# Reading an antibody interface with a cold shock domain protein, mutant by mutant

The target is a cold shock domain-containing protein from Bradyrhizobium, or possibly one domain of it: MSEPVPSFNNRAPNMYTGKIKMWDSDRGFGFIKRDDGGPDAFAHIKHLSAVFRPESGPTVAFDLVIDERNGRERADAIRLA

The starting binder is an antibody Fv made of VH and VL: VH: QVQLQESGPGLVKPSETLSLTCTVSGFSVSRADWHWVRQAPGKGLEWLGVIDYAGNTKYNTPFTSRLTISVDTSKNQFSLKLSSVTAADTAVYYCARADQRAFDHWGQGTLVTVSS VL: EIVLTQSPDFQSVTPKEKVTITCRASQSVDFMLHWYQQKPDQSPKLLIKHASDLESGIPSRFSGSGSGTDFTLTINSLEAEDAATYYCQQLYILPTTFGQGTKLEIK

Structure prediction before any mutation:
């Protein structure tokens, strides 16, 4: 008997917010100035919802995760707030 | 393991509404971006629209006045309604999940024929 | 809207040969370009995502390259089961669009 709804365990329980402060459209990445005052969060286009346009300015909600490739924090599940 | 399955009537009369449901298993419908794509017989792939992680929708320009995509979280399903159909809407309809902007899971497709 | 143009439309190929299919975008899509395989009466299957990333479970004879506007799917040492239609897709910006397809047959 499989679970009807999987647990939400691949995202942090705390959600962060901030504004995209810089977006490099040629390379598909930017940084988020966090509302909590923490270090800027790296954001890559593949982790952004496709519904909103990847550009600087919008307020977003996101999770912080460890990037497996380099061991550093990055934004994940990035969406309009 | 994530699986998607389209269902709905295979025959629809002109001027009526085409209605399809995608049933998702192995993953929560409220936790991903979900797309509809169609393919007319012998033709290429045509994107119809998306409902995203937050419930927002975007529709391809030719369909903005006729298309509605919605989610039923209690049944773990998302749906397509296309109003005022004509023979030009005859196609195989696919539902798909987007992961990191690529469509990594597709339903098997369902043929909808628009005919009197 | 970003138009994707594939080349060739059709190719008949001998087994074990190398096959190259190109996709040209009307404007830059960065590396948000994906390749799908579709066999008759089947749904599309993701082969390559993000221009060059091989999807899990796809044979290593498939590879992708390119960025910006010019992209290539390569099949090294073609096998009979690779007869299919291949599509490129961009999802850099909505509306997401597909190439017109390349039909690959075995001779």
């Amino acid at each position: 008997m499989s679970e009807p709804v999987p647990s939400f365990n691949n995202r942090a329980p705390n959600m962060y917010t901030g504004k995209i402060k810089m977006w490099d459209s040629d390379r598909g990445f930017g940084f988020i100035k966090r509302d909590d005052g923490g270090p800027d969060a790296f954001a890559h286009i593949k982790h952004l919802s496709a519904v909103f346009r990847p550009e600087s300015g919008p307020t977003v909600a996101f999770d912080l995760v460890i990037d497996e490739r380099n061991g550093r924090e990055r934004a994940d599940a990035i969406r309009l707030a | 393991q994530v699986q998607l399955q389209e269902s709905g009537p295979g025959l629809v009369k002109p001027s009526e509404t085409l209605s399809l449901t995608c049933t998702v298993s192995g993953f929560s419908v409220s936790r991903a971006d979900w797309h509809w794509v169609r393919q007319a017989p012998g033709k290429g792939l045509e994107w119809l629209g998306v409902i995203d992680y937050a419930g927002n929708t975007k529709y391809n320009t030719p369909f903005t006045s006729r298309l509605t995509i919605s989610v039923d979280t209690s049944k773990n399903q998302f749906s397509l309604k296309l109003s005022s159909v004509t023979a030009a809407d005859t196609a195989v309809y696919y539902c798909a999940r987007a992961d990191q902007r690529a469509f990594d899971h597709w339903g098997q497709g369902t043929l909808v024929t628009v005919s009197s | 809207e970003i138009v994707l143009t594939q080349s060739p439309d059709f190719q008949s190929v001998t087994p074990k040969e190398k096959v190259t299919i190109t996709c040209r975008a009307s404007q830059s899509v960065d590396f948000m370009l994906h390749w799908y395989q579709q066999k008759p009466d089947q749904s599309p299957k993701l082969l390559i995502k993000h221009a060059s990333d091989l999807e899990s479970g796809i044979p290593s004879r498939f590879s992708g390259s390119g960025s910006g506007t010019d992209f290539t799917l390569t099949i090294n040492s073609l096998e009979a089961e690779d007869a299919a239609t291949y599509y490129c897709q961009q999802l850099y910006i909505l509306p997401t669009t597909f190439g017109q397809g390349t039909k690959l047959e075995i001779k």

Numbering is sequential along each chain, so it may differ from standard antibody schemes. All structures and outcomes here are computed rather than measured, with each effect reflecting how a structure prediction model rates the interface.

The site centres on a short target helix, I45 to H47, and the loop that follows through L48, S49, A50 and V51. In the starting model, CDR-H3 lies against the helix, and VH R101 hydrogen-bonds to the target backbone. CDR-H2 meets target S49, V51 and the strand residue R79, while VL covers target H44, I45 and A50 and reaches S25 in another loop.

## 1. What does VH S28W/K58L do to the starting design?

Result: Predicted affinity is about the same, and the starting design remains the current lead.

In CDR-H1, tryptophan rests against target N9, where serine only grazed target V5. In CDR-H2, leucine gives up most of the longer lysine's contact with target V51. The gain and loss may cancel, or neither may matter much.

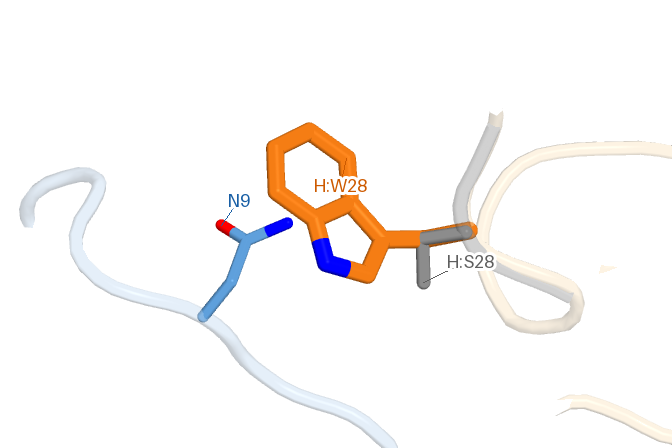
VH S28W beside target N9, with the old binder laid onto the new pose, the old side chain in gray, the new in orange and the target in blue. Throughout, dashed lines are the polar contacts of just the one model drawn; some don't hold up in repeat predictions, and the text doesn't count them.

## 2. How does VL Y92I fare?

Result: Predicted affinity holds steady, so the substitution is set aside.

This CDR-L3 tyrosine hydrogen-bonds to the backbone of target S25 and leans on target I45. Isoleucine has no hydroxyl for that bond and only brushes I45, which also loses contact with VL M32. These interactions appear dispensable here.

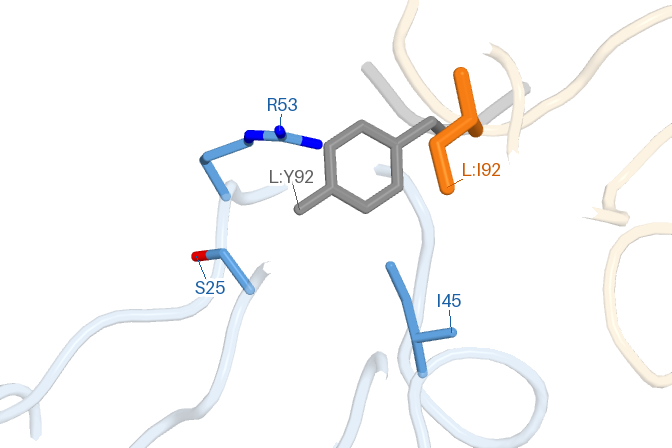
VL Y92I with target S25, I45 and R53.

## 3. What happens with VH Y53S?

Result: Predicted affinity rises, and this mutant becomes the current lead.

The CDR-H2 tyrosine lay against target R79, whereas serine has no steady partner. The pose shifts, and VH D52 loses its hydrogen bond to target S49, which now bonds with VH D33. Lost contacts do not explain a gain, but removing the bulky ring may let the Fv settle more comfortably.

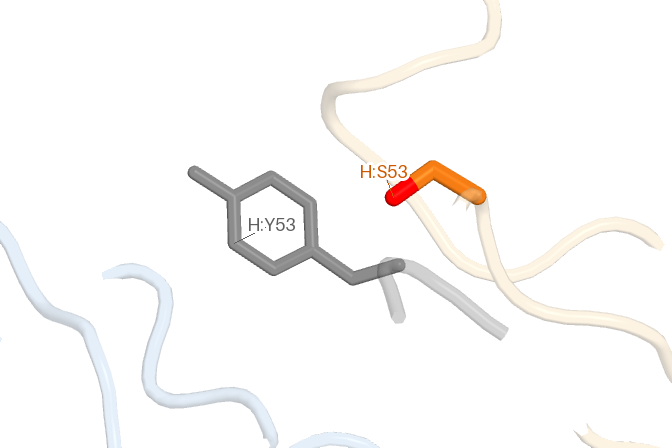
VH Y53S, with the old binder laid onto the new pose and no target residue near enough to draw.

## 4. What comes of VH R101K with VL D30S?

Result: There is little change in predicted affinity, and the current lead stays.

In CDR-H3, arginine hydrogen-bonds to the backbone of target I45, L48 and S49. Lysine keeps the L48 bond and still lies along I45 and K46, suggesting that another long, positive donor can serve. Target S49 switches from VH D33 to VH D52. In CDR-L1, position 30 trades a glancing contact with target R27 for one with D26.

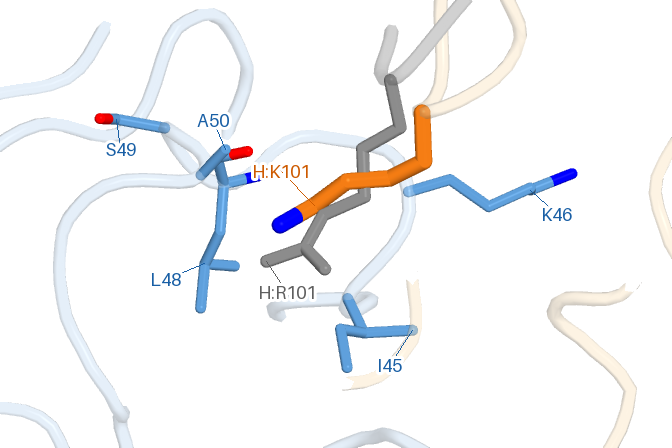
VH R101K among target I45, K46, L48, S49 and A50.

## 5. How does the design respond to VH D33V/D52H?

Result: Predicted affinity falls sharply, and the pair is dropped.

In the current lead, D33 of CDR-H1 hydrogen-bonds to target S49 and the A50 backbone, while D52 of CDR-H2 touches target V51. The mutant cannot be placed reliably, so its contacts are unknown. Either aspartate can partner S49, and replacing both may leave it unsatisfied.

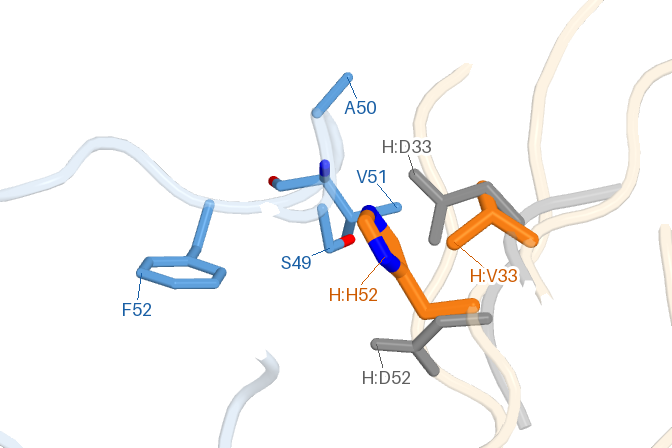
VH D33V/D52H laid onto the earlier design's pose, near target S49, A50, V51 and F52.

## 6. What about VH N56V with VL H50Q?

Result: Predicted affinity stays level, and neither substitution is kept.

In CDR-H2, asparagine touched target L80, while valine meets V51 in a shifted pose. In CDR-L2, glutamine retains little of histidine's contact with target K46. VH A54 reaches target R79, and VH D52 again takes over target S49 from VH D33, so the rearrangement looks like an even trade.

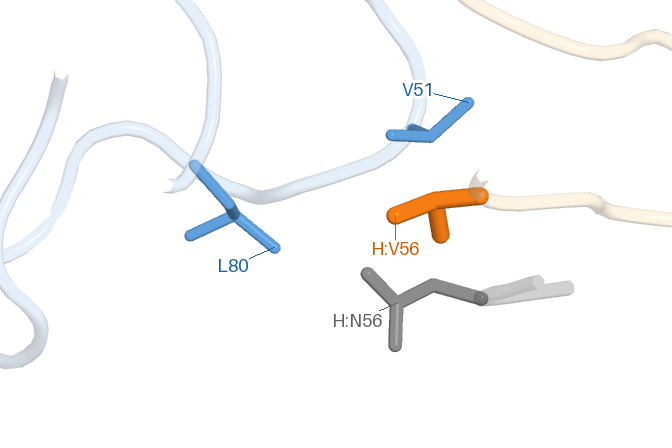
VH N56V with target V51 and L80.

## 7. Where does VH R31S with VL L94H take the design?

Result: A large fall in predicted affinity leaves the current lead in place.

Serine removes a CDR-H1 salt bridge to target D63, along with a possible repulsion from target R79. In CDR-L3, histidine touches target A50 as leucine did and adds a hydrogen bond to its backbone. However, VH K58 loses target V51, and VH R101 loses A50. The missing salt bridge or the polar ring at a hydrophobic spot could be responsible.

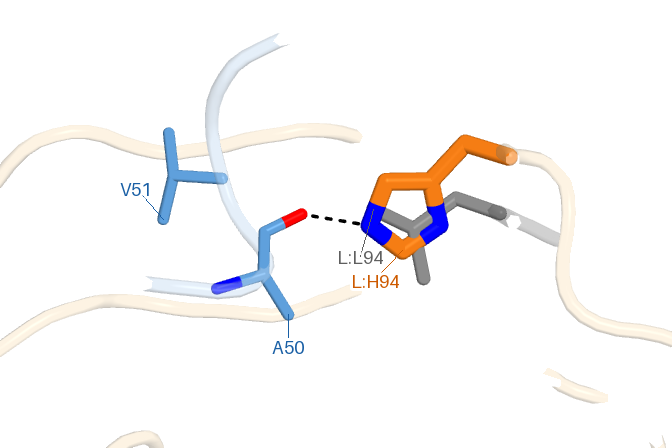
VL L94H beside target A50 and V51.

## 8. What is the effect of VH R101Y with VL D30S?

Result: Predicted affinity falls steeply, and the mutant is discarded.

No dependable pose emerges. Since VL D30S was tolerated alongside lysine in mutant 4, the tyrosine is the likely cause. A rigid, neutral ring probably cannot follow target I45 and K46 and reach the backbone as a flexible, positive side chain can.

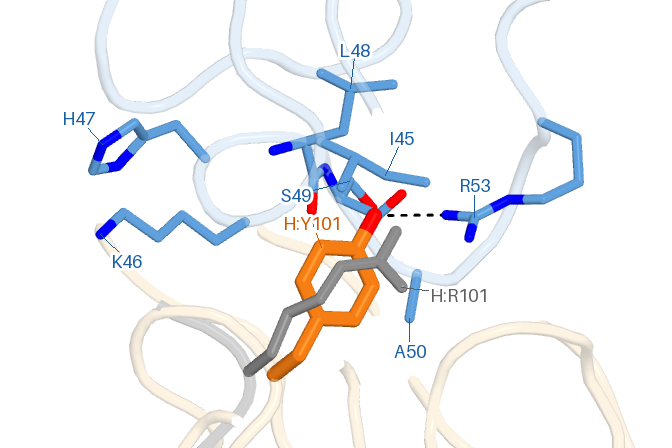
VH R101Y with target I45 through A50 and target R53.

## 9. How does VH D33E with VL Y92I compare?

Result: Predicted affinity is essentially unchanged, as is the current lead.

Glutamate preserves aspartate's hydrogen bonds to target S49 and the A50 backbone, so a longer acid seems acceptable. Isoleucine keeps contact with target I45 but loses the S25 bond. VH D52 and A54 gain contacts with target S49 and R79, while VH V50 and VL H50 lose theirs with target V51 and K46.

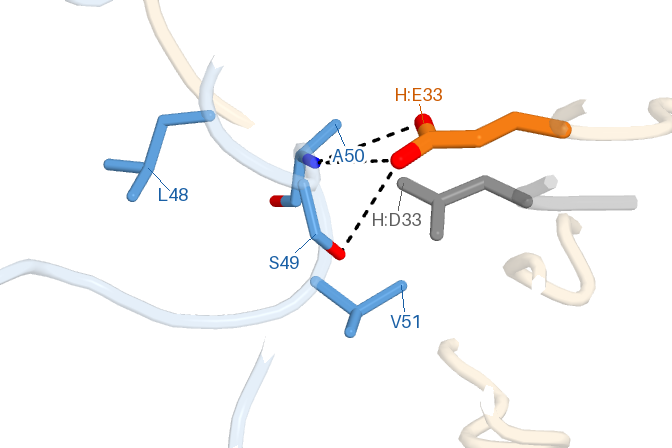
VH D33E alongside target L48, S49, A50 and V51.

## 10. What follows from VH K58F with VL L91W?

Result: Predicted affinity falls far below that of the current lead, which stays.

VH K58 normally lies against target V51, and VL L91, in CDR-L3, against target A50. With aromatics at both positions, the binding pose becomes uncertain. Crowding around this loop is plausible, though neither substitution is tested separately.

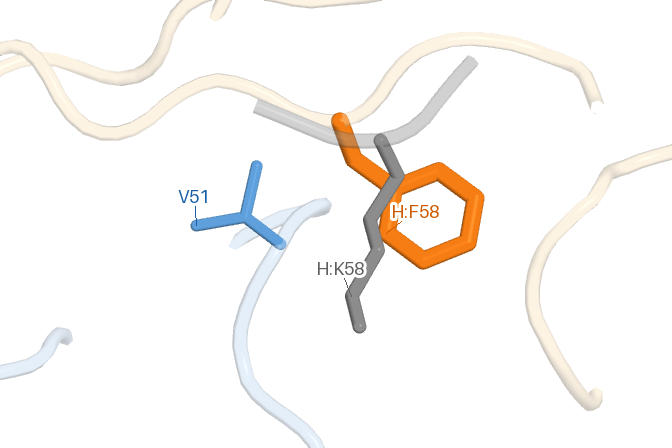
VH K58F next to target V51.

## 11. What does VL I93Y/L94F do?

Result: The pair brings a steep fall in predicted affinity and is not kept.

Tyrosine loses isoleucine's faint contact with target R53, while phenylalanine touches target A50 just as leucine did. These small differences do not account for the outcome, although CDR-L3 may have trouble accommodating the rings.

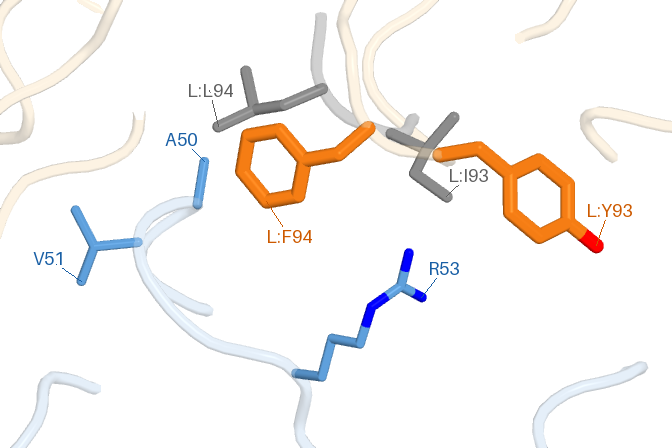
VL I93Y/L94F with target A50, V51 and R53.

## 12. How does VL F31K/Y92I turn out?

Result: Predicted affinity rises, and both substitutions join VH Y53S in the current lead.

At position 31 in CDR-L1, neither the outgoing phenylalanine nor the lysine holds a steady target contact. Isoleucine gives up the bond to target S25 and only skims I45, and the pose shifts. Y92I brought no gain in mutants 2 and 9, which hints at F31K or the combination, but the contacts offer no explanation.

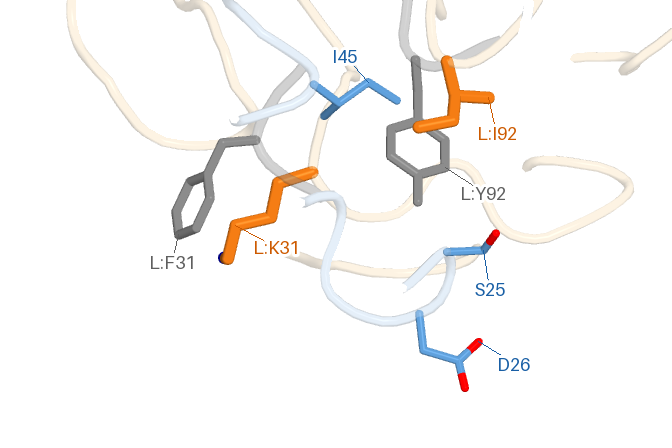
VL F31K/Y92I with target S25, D26 and I45.

## 13. What happens with VH F27S/S53R?

Result: A rise in predicted affinity makes this the current lead.

Where VH S53 only grazed target R79, arginine lies against both A77 and R79. Given the like charges, any benefit probably comes from packing its long side chain. In the shifted pose, VH A54 also meets target R79, VH R31 moves away from that positive charge, and VH D52 replaces D33 at target S49. F27S removes a faint CDR-H1 contact with target S7, and its share of the gain cannot be separated.

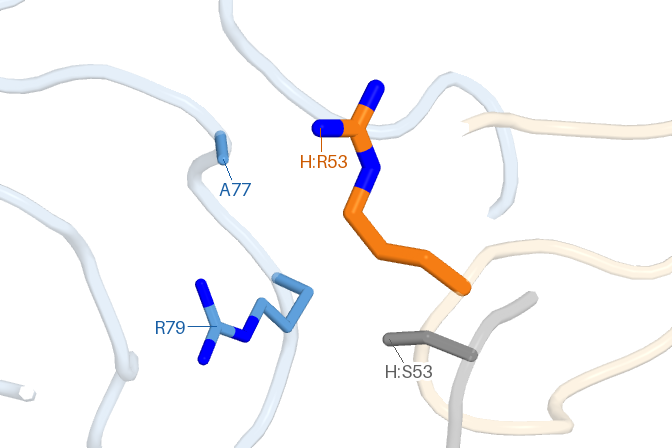
VH S53R beside target A77 and R79.

## 14. What comes of VH S27F with VL L94A?

Result: Predicted affinity falls, so the current lead stands.

Like serine, the restored phenylalanine has no stable target contact. VL L94 covered target A50 and V51, but alanine, in a shifted pose, reaches only A50 and forms a backbone-to-backbone hydrogen bond there. Losing hydrophobic contact with V51 is a reasonable explanation, though S27F may contribute.

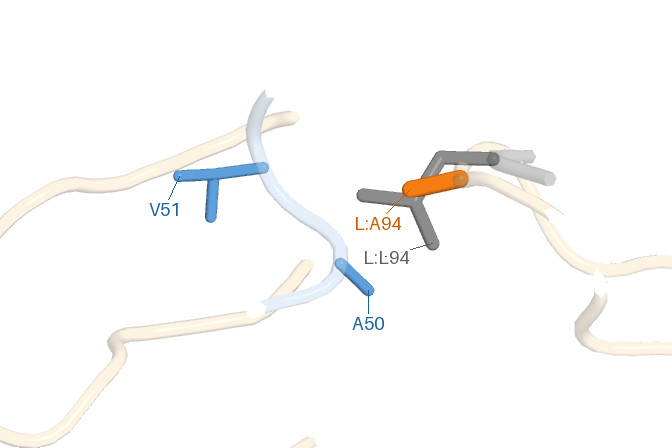
VL L94A with target A50 and V51.

## 15. How does VH R53W with VL H50W fare?

Result: Predicted affinity falls a long way, and both are rejected.

VH W53 keeps arginine's contacts with target A77 and R79, adds S49 and makes a backbone hydrogen bond with target N9. VL W50 presses on target K46, which histidine hardly reached. Yet the pose shifts, pulling VL M32 off K46 and VL I92 off target I45. The large rings may gain local contact at the expense of overall fit.

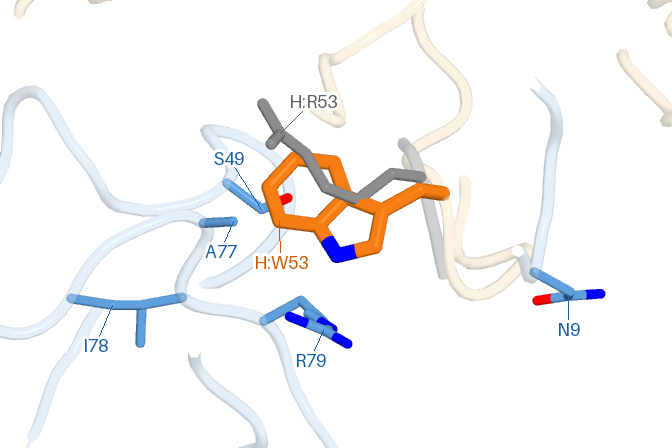
VH R53W among target N9, S49, A77, I78 and R79.

## 16. What about VH R53W with VL M32Q?

Result: Here predicted affinity falls, and the current lead is retained.

Tryptophan keeps target R79 but loses A77, and VH A54 leaves R79. In CDR-L1, the more polar glutamine touches only target I45, where methionine spanned I45 and K46. A new bond from VH D33 to the target A50 backbone apparently does not compensate. Both R53W mutants fare poorly, but neither isolates it.

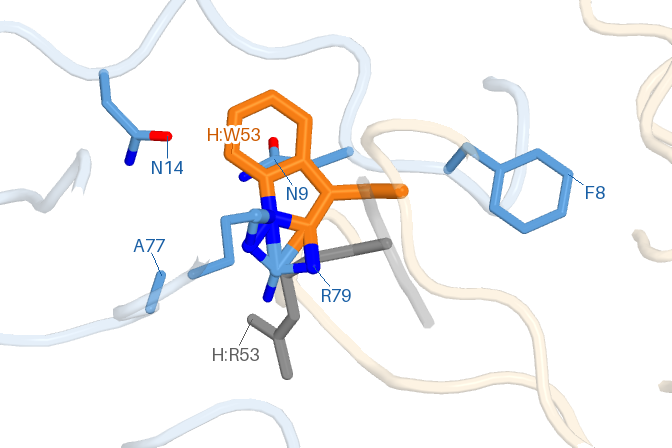
VH R53W with target F8, N9, N14, A77 and R79.

## 17. What does VL L94W do on its own?

Result: Predicted affinity falls heavily, and leucine stays.

Leucine fits against target A50 and V51, whereas the tryptophan mutant yields no trustworthy pose. The indole is probably too large, which supports the suspicion that rings at this position also hurt mutants 7 and 11.

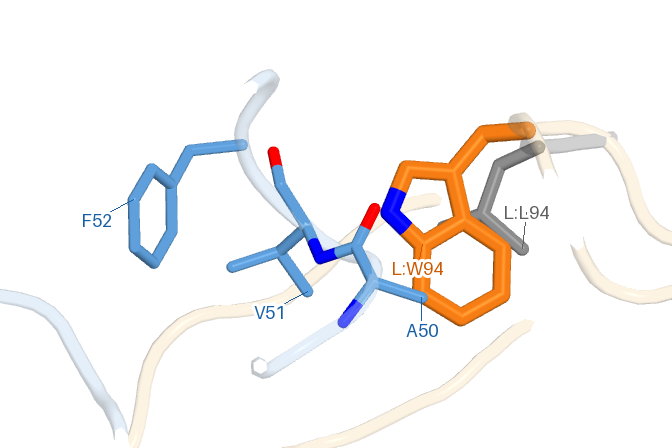
VL L94W laid onto the earlier design's pose, near target A50, V51 and F52.

## 18. What is the effect of VH R31S/R53I?

Result: Predicted affinity falls, and the pair is not carried forward.

VH R31 has no steady target contact in the current lead, and serine gains none. Isoleucine touches target A77 and R79 as arginine did, and VL H50 gains contact with target K46. The contacts leave this fall unexplained, and either lost arginine could matter.

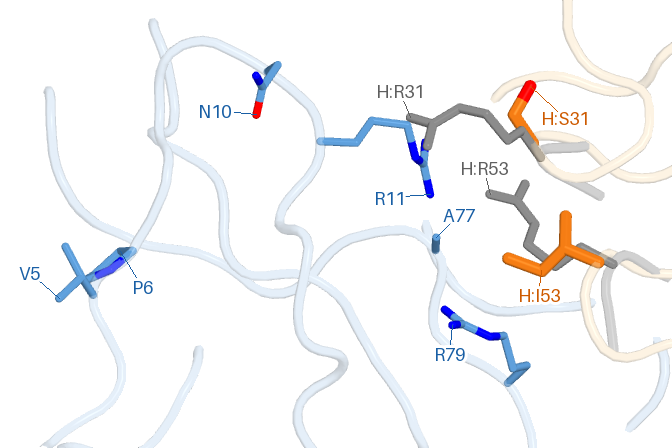
VH R31S/R53I with target V5, P6, N10, R11, A77 and R79.

## What this target wants from a binder

The best design overall is mutant 13, which carries VH F27S/Y53R and VL F31K/Y92I relative to the start. Its interface is confidently modelled, and its predicted affinity is far higher than the starting design's.

Its sequence is: VH: QVQLQESGPGLVKPSETLSLTCTVSGSSVSRADWHWVRQAPGKGLEWLGVIDRAGNTKYNTPFTSRLTISVDTSKNQFSLKLSSVTAADTAVYYCARADQRAFDHWGQGTLVTVSS VL: EIVLTQSPDFQSVTPKEKVTITCRASQSVDKMLHWYQQKPDQSPKLLIKHASDLESGIPSRFSGSGSGTDFTLTINSLEAEDAATYYCQQLIILPTTFGQGTKLEIK

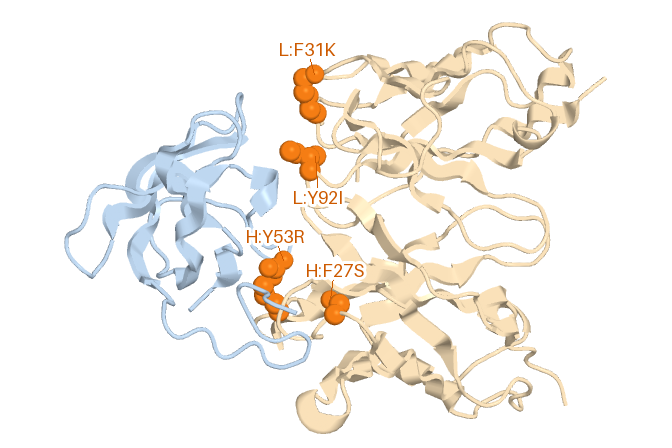
The whole final complex, with the target in pale blue, the binder in pale orange and side chains that differ from the start as orange spheres.

At the target helix, the predictions favor a long, positive hydrogen-bond donor at VH 101, either arginine or lysine. Around it, VH Q100 and VL M32 and I92 cover target I45 to H47.

Along the following loop, they favor an acidic partner for target S49 at VH 33 or 52. Target A50 and V51 suit medium-sized aliphatic side chains, most clearly leucine at VL 94, with VL L91 and VH N56 and K58 completing the contact. Near target A77 and R79, serine at VH 53 beats tyrosine, and the best design has arginine, although it arrived with a second substitution.

The predictions argue against aromatic rings at VH 53, VH 101 and VL 94. Paired substitutions also caution against shrinking VL 94 to alanine, putting aromatics at both VH 58 and VL 91, or removing both aspartates near target S49. Overall, they appear to favor side chains that let the whole Fv sit well over bulk that merely adds local contact.